# Recognizing a mixed acidic and aromatic surface on a Fur family regulator

A surface with carboxylates beside aromatic rings makes two demands of a binder, which must cover the rings while compensating charged groups for the water they lose. Such was the site on this target, a Fur family transcriptional regulator from Mycobacteriaceae.

Target sequence: MNAKQLRDQLLEVLTGASEPMSTTQARQAVTECCRRRGLPVVAEEVYHALVILARRGVVHRAADQPRRSAHWELTRRHVRRPAAG

Starting minibinder, 94 residues: LERQLEEAIDRVRDNPGDLELIREALRLKDQVIDMGPPFSPGLARRARRFYKKHGINLKEDPEFRRRFGSPEVSKEDLLVYGLFFVLRRAARNQ

The two are predicted to dock like this:
Amino acid sequence: MNAKQLRDQLLEVLTGASEPMSTTQARQAVTECCRRRGLPVVAEEVYHALVILARRGVVHRAADQPRRSAHWELTRRHVRRPAAG
Amino acid sequence: LERQLEEAIDRVRDNPGDLELIREALRLKDQVIDMGPPFSPGLARRARRFYKKHGINLKEDPEFRRRFGSPEVSKEDLLVYGLFFVLRRAARNQ
């Protein structure tokens, strides 16, 4: 999986998520989506991709919480899943 | 935690064939990545020293460039990603 494909997959994973995901959760979700391709993904590749997406303003780190993993969510227009849903 | 990683990197730099030191640095790196703070200037400085000591030039490494090449990543962060890439490669080659 190239870097662009990883970023696209991460966006898809975050779009489907009902709450912010940790870097580890995002890596696991992408790994499961790509297991048929036999292309494992390492933590620093996922972090690298998330940082780039954050610099583009597409994702951001969720509210800072002491002593826990960074969590990520889509920036702006997160209304795809209504709260009643 | 990041300071512990910096110290572990220094020990690998000085003992590059020691698999236990490499595995410890990789373990700490995973914890730093999971916590997700911005990489410190200390990590970038150590990456530069590591490359200089061991004659490493990742600009010529097509796999590294494919995985971590992006104009949106600062030169300092790219140095750190390169260091993690080198450590992971060293652990696999043992």

One target helix presented E44, E45, Y47 and H48, with I52, R55 and R56 farther along. The target's T24 and its loop from R68 to A70 offered further contacts.

The structures and effects on binding described here all came from computation, and none was measured. Each step mutated the baseline, meaning the best design up to that point.

## 1. D34E

Binder D34, in helix 2, hydrogen-bonded to target T24 and shared a backbone hydrogen bond with target A70. Lengthening it to glutamate was predicted to be advantageous, and the mutation entered the baseline.

E34 kept both bonds, added one to the backbone of T24 and rested against target S69, as binder M35 now also did. Since the charge was unchanged, the benefit probably came from the reach of the extra methylene.

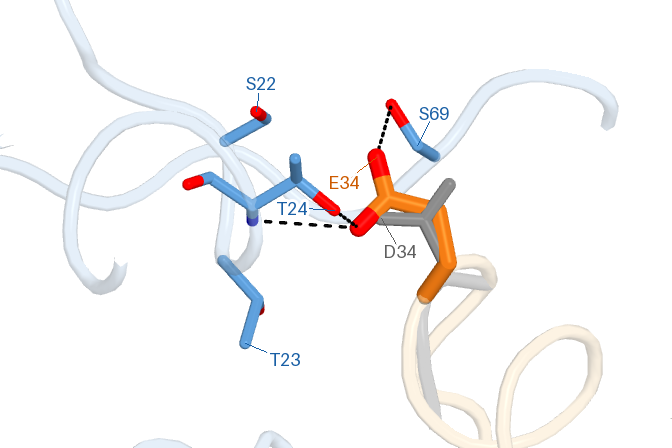
D34E beside target S22, T23, T24 and S69, with the old side chain gray, the new one orange and target residues blue. In every panel, a dashed line is a polar contact in that particular model; the text goes by what most predictions agree on, which may be fewer bonds.

## 2. M35Y

Binder M35, also in helix 2, lay along target R67, R68 and S69 and made a backbone hydrogen bond with A70. With tyrosine there, the design was expected to be a weaker binder, so methionine stayed.

Y35 retained only the contact with target R68. A rigid ring may have followed this loop less closely than a flexible thioether chain.

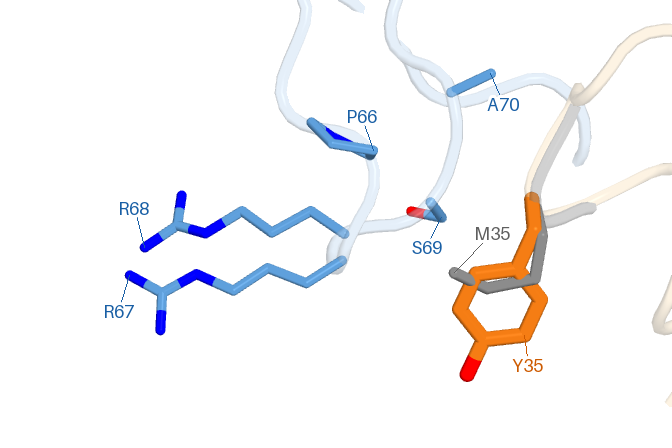
M35Y with target P66, R67, R68, S69 and A70.

## 3. M35H

The same methionine, lying against target R67 to S69, was next replaced by histidine. The result was a predicted loss, and the baseline stood.

H35 preserved the backbone bond with target A70 and hydrogen-bonded to the backbone of target R68, but the packing disappeared. An added polar bond apparently did not repay the loss of close side-chain contact.

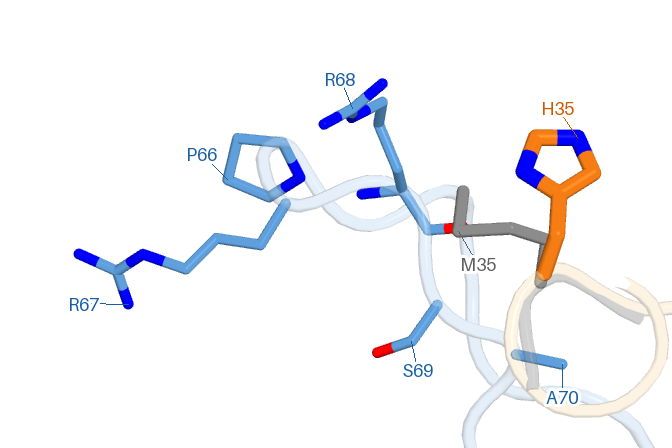
M35H with target P66, R67, R68, S69 and A70.

## 4. P37G

In the loop after helix 2, binder P37 hydrogen-bonded through its backbone to target Y47. Glycine was predicted to be tolerated, with essentially no change, and was not adopted.

G37 made the same bond, which evidently needed no proline ring. Binder M35 lost its contacts with target S69 and A70, at no apparent net cost.

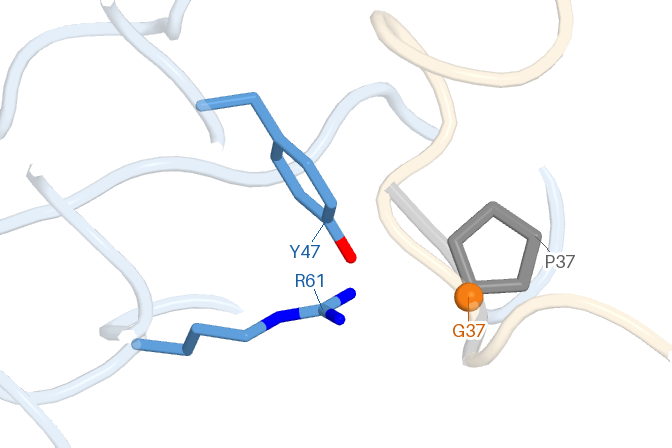
P37G with target Y47 and R61.

## 5. K29R

Binder K29, in helix 2, lay against target E44 and formed a salt bridge with it. The exchange for arginine was predicted to be severely damaging and was discarded.

The variant could not be placed reliably on the target, so no contacts explained the result. Because arginine kept the positive charge, its longer reach or broad guanidinium group may have been the difficulty.

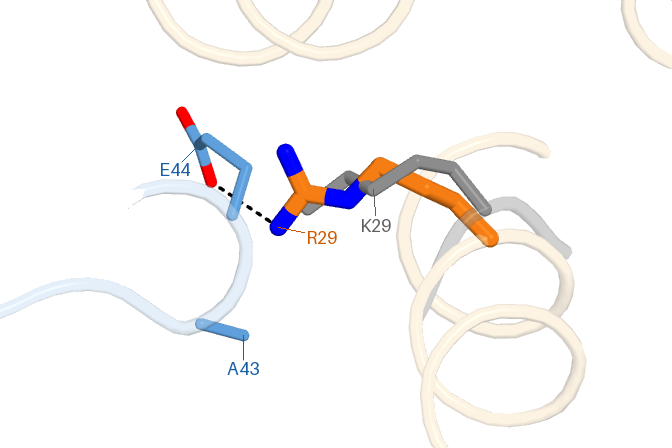
K29R with target A43 and E44.

## 6. F39S

The ring of binder loop residue F39 rested on target Y47. Serine in its place brought a large predicted loss, and phenylalanine was retained.

S39 found no lasting partner. Binder P38 came against Y47 instead, but the backbone bonds from binder G36 and P37 to that tyrosine vanished, as did the one between binder M35 and target A70. The phenyl ring probably both covered Y47 and held the loop in position for hydrogen bonding.

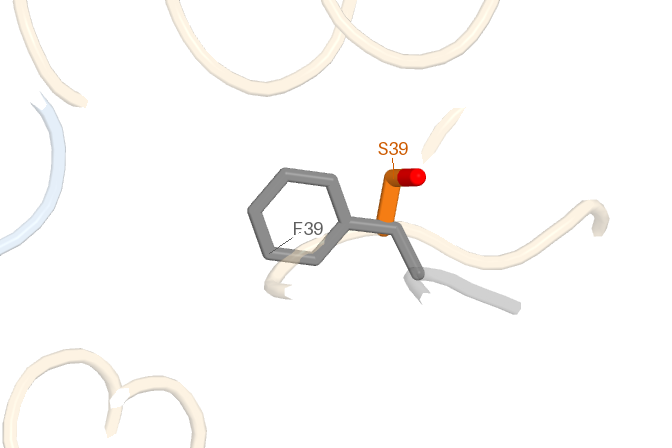
F39S, with the old binder laid onto the new pose and no target residue near enough to be drawn.

## 7. I33F, F68D and Y81N

Three binder residues facing the same target helix changed together. I33 had touched target A43, E44 and Y47; F68 had covered E44, E45 and H48, with a backbone bond to H48; and Y81 had met Y47 and H48. The variant was expected to be a far weaker binder and was set aside.

No dependable model of the complex emerged. Crowding at position 33, the removal of two rings and a new carboxylate near the target's glutamates were all plausible causes, but they could not be separated.

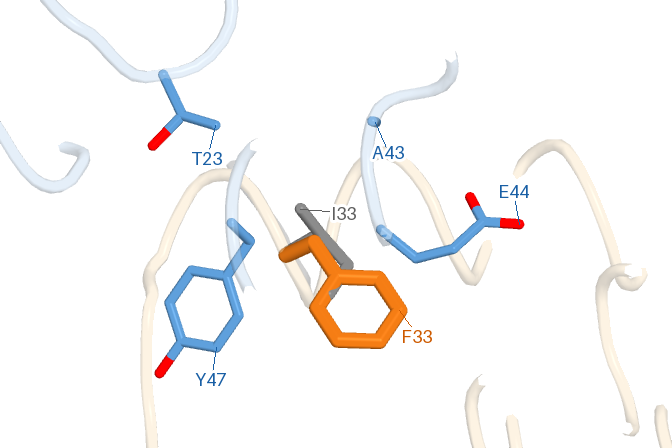
I33F with target T23, A43, E44 and Y47.

## 8. G36M

Binder loop residue G36 used its backbone to hydrogen-bond to target Y47 and R61. Methionine here was predicted to be damaging, and glycine remained.

M36 leaned on target Y47 and A70, and binder S70 reached target I52. However, both of glycine's bonds were lost, along with the bond from binder M35 to target A70. Making room for a side chain seemed to displace a backbone that was already well placed.

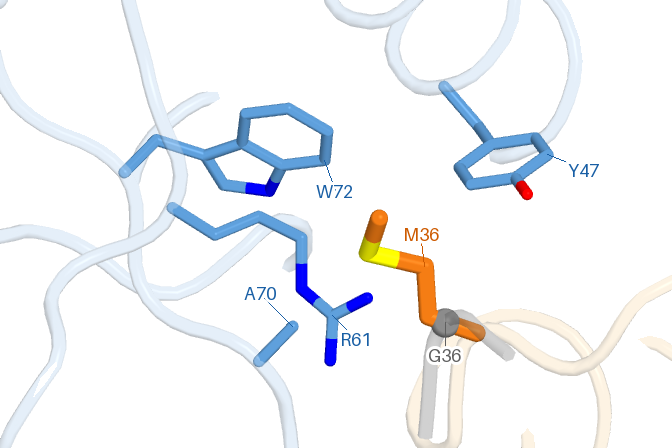
G36M with target Y47, R61, A70 and W72.

## 9. R88V

From helix 5, binder R88 contacted target V42 and E44 and formed a salt bridge with the latter. Shortening it to valine gave a predicted loss, leaving the baseline unchanged.

V88 only grazed those two residues. The likely reason was that a short, neutral side chain could neither span the gap nor pair with the carboxylate.

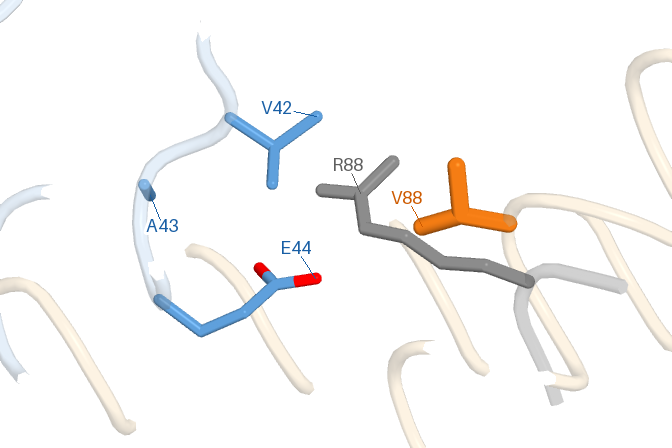
R88V with target V42, A43 and E44.

## 10. E34F, R67V and R88W

Three charged binder residues became hydrophobic. E34 had bonded to target T24 and A70 and touched S69, while binder R67, in helix 4, and R88 had formed salt bridges with target E45 and E44, respectively. The combination was predicted to be highly damaging and was dropped.

Its binding geometry was too uncertain to interpret. Depriving a hydroxyl and two carboxylates of side-chain partners was probably costly, although no single mutation could be blamed.

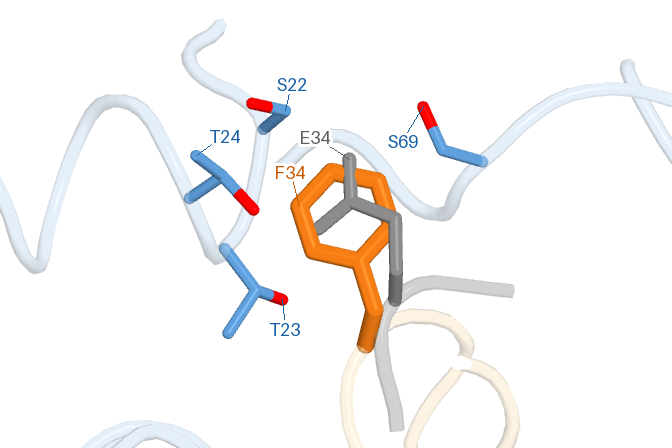
E34F with target S22, T23, T24 and S69, the variant laid onto the earlier design's pose.

## 11. P37A

Binder P37, whose backbone bonded to target Y47, was this time changed to alanine. A predicted gain followed, and A37 joined E34 in the baseline.

A37 itself only brushed target Y47 and R61, but binder R66 now met target N2, and binder Y81 met target E44. The local contacts did not explain the gain. Since glycine had made no difference, alanine may have relieved proline's constraint without making the loop too flexible.

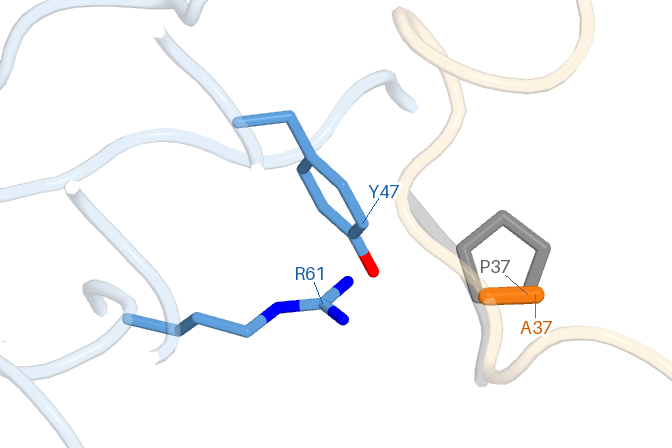
P37A with target Y47 and R61.

## 12. M35I, F39L and E72V

In this baseline, binder M35 touched target R68 and S69, and binder F39 covered target Y47. Binder loop residue E72 lay against target I52 and R56, with a salt bridge to R56 and a backbone bond to R55. The triple mutant was expected to be a weaker binder and was not kept.

I35 made only a backbone bond with target A70, L39 had no persistent contact, and V72 shifted to target H48. Elsewhere, binder R66, P71 and V73 gained contacts with target A3, I52 and H48, respectively, while binder F68 lost its bond to H48, V73 left I52 and Y81 left Y47. The lost packing and ion pair presumably outweighed the additions, though each mutation's share was unknown.

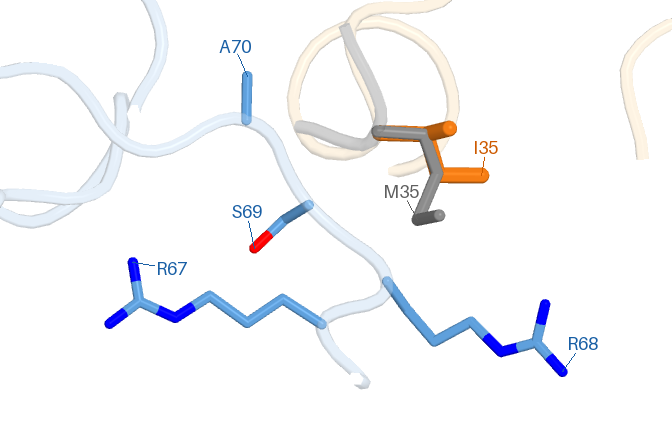
M35I with target R67, R68, S69 and A70.

## 13. F84M

Binder F84, in helix 5, sat against target E44. Methionine was predicted to be tolerated, but it offered no clear advantage and the baseline kept F84.

M84 made the same contact, suggesting that nonpolar bulk sufficed here, whether aromatic or not.

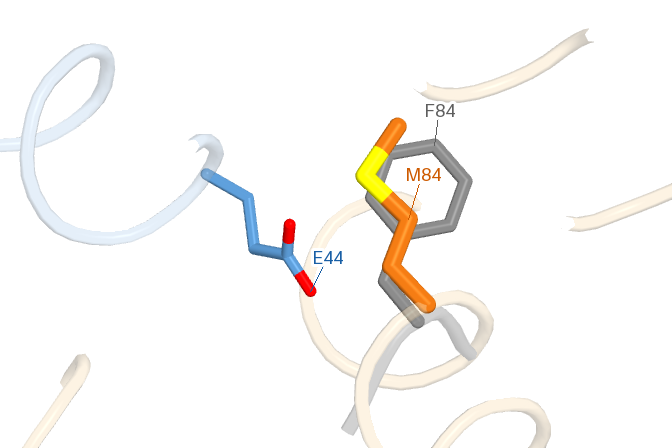
F84M with target E44.

## 14. Y51L, L78Q and A91L

Binder Y51 lay in helix 3, and L78 and A91 in helix 5; none had a sustained contact with the target. Together, the three mutations were predicted to be advantageous, and all were carried forward.

The new side chains likewise made no lasting contact, although binder R66 gained a backbone hydrogen bond with target A3. An indirect effect on the binder's helices was possible, but the contacts neither established this nor singled out one mutation.

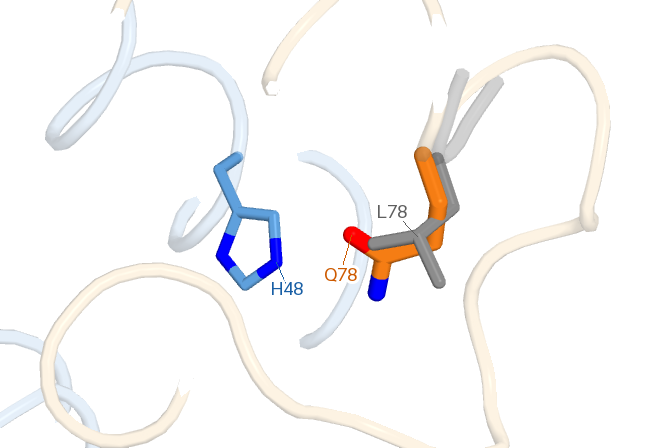
L78Q with target H48.

## 15. R66T, F68Y and Y81R

In helix 4, binder R66 touched target N2 and bonded to A3, while binder F68 covered target E44, E45 and H48. Binder Y81, in helix 5, met target E44, Y47 and H48. Changing all three produced a large predicted loss, and the baseline held.

No trustworthy bound arrangement was found. As in step 7, F68 and Y81 had both been replaced, which hinted that their fit against the target helix mattered, although neither step isolated them.

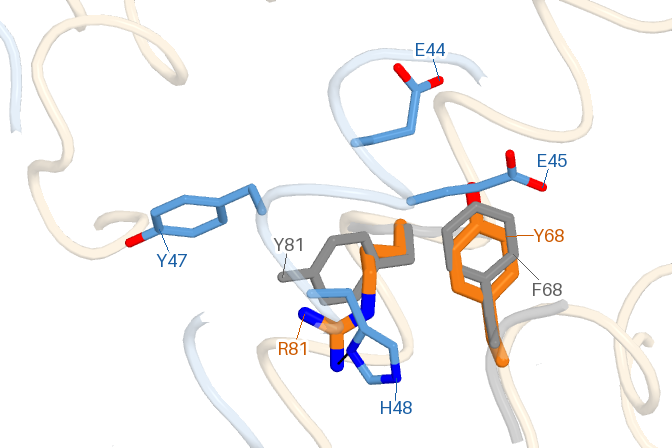
F68Y and Y81R with target E44, E45, Y47 and H48.

## 16. R88M

Binder R88, still touching target V42 and paired with E44, was changed to methionine. This was predicted to be damaging, so arginine stayed.

M88 reached V42 but no longer engaged E44. Taken with R88V, this suggested that length alone was insufficient and that the charged tip contributed.

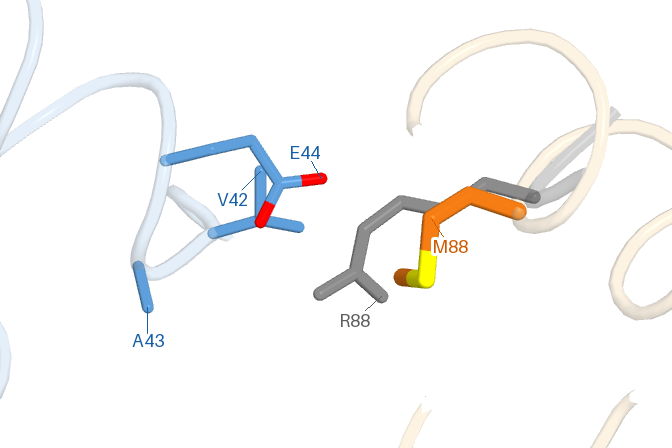
R88M with target V42, A43 and E44.

## The final design and the target's preferences

The best design was the baseline from step 14, which carried D34E, P37A, Y51L, L78Q and A91L. Its interface was modelled with confidence, and it was expected to be a far stronger binder than the starting design.

Final sequence: LERQLEEAIDRVRDNPGDLELIREALRLKDQVIEMGAPFSPGLARRARRFLKKHGINLKEDPEFRRRFGSPEVSKEDQLVYGLFFVLRRALRNQ

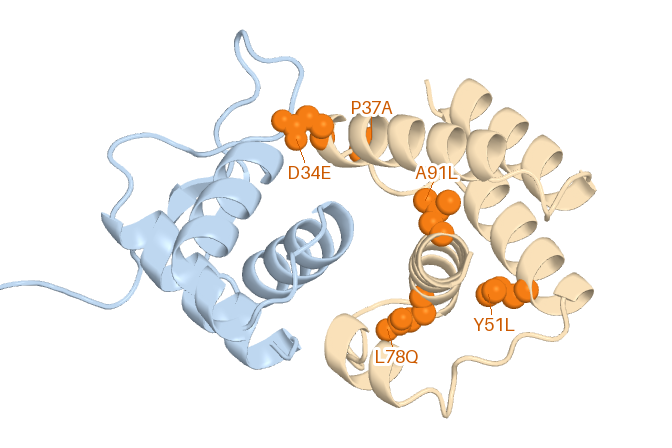
The whole final complex, with the target pale blue, the binder pale orange and side chains that differ from the start as orange spheres.

The predictions favored a binder that met the target's acids with positive charges: K29 and R88 opposite target E44 and, on less direct evidence, binder R67 opposite E45. Around these, binder I33, F68, Y81 and F84 covered the target helix, with methionine serving about as well at position 84. Binder V73 lay against target H48 and I52, and binder E72 paired with target R56.

Along the other part of the site, the favored binder residues were glutamate at 34 to reach target T24, flexible methionine at 35 against the target loop, and phenylalanine at 39 on target Y47. Glycine at 36 and alanine at 37 supplied backbone hydrogen bonds to that tyrosine in the final model.

The predictions argued against arginine at binder position 29, rings at 35, a bulky side chain at 36, a small polar one at 39 and neutral replacements at 88. They also disfavored replacing several contact residues at once, which brought a predicted loss each time it was tried.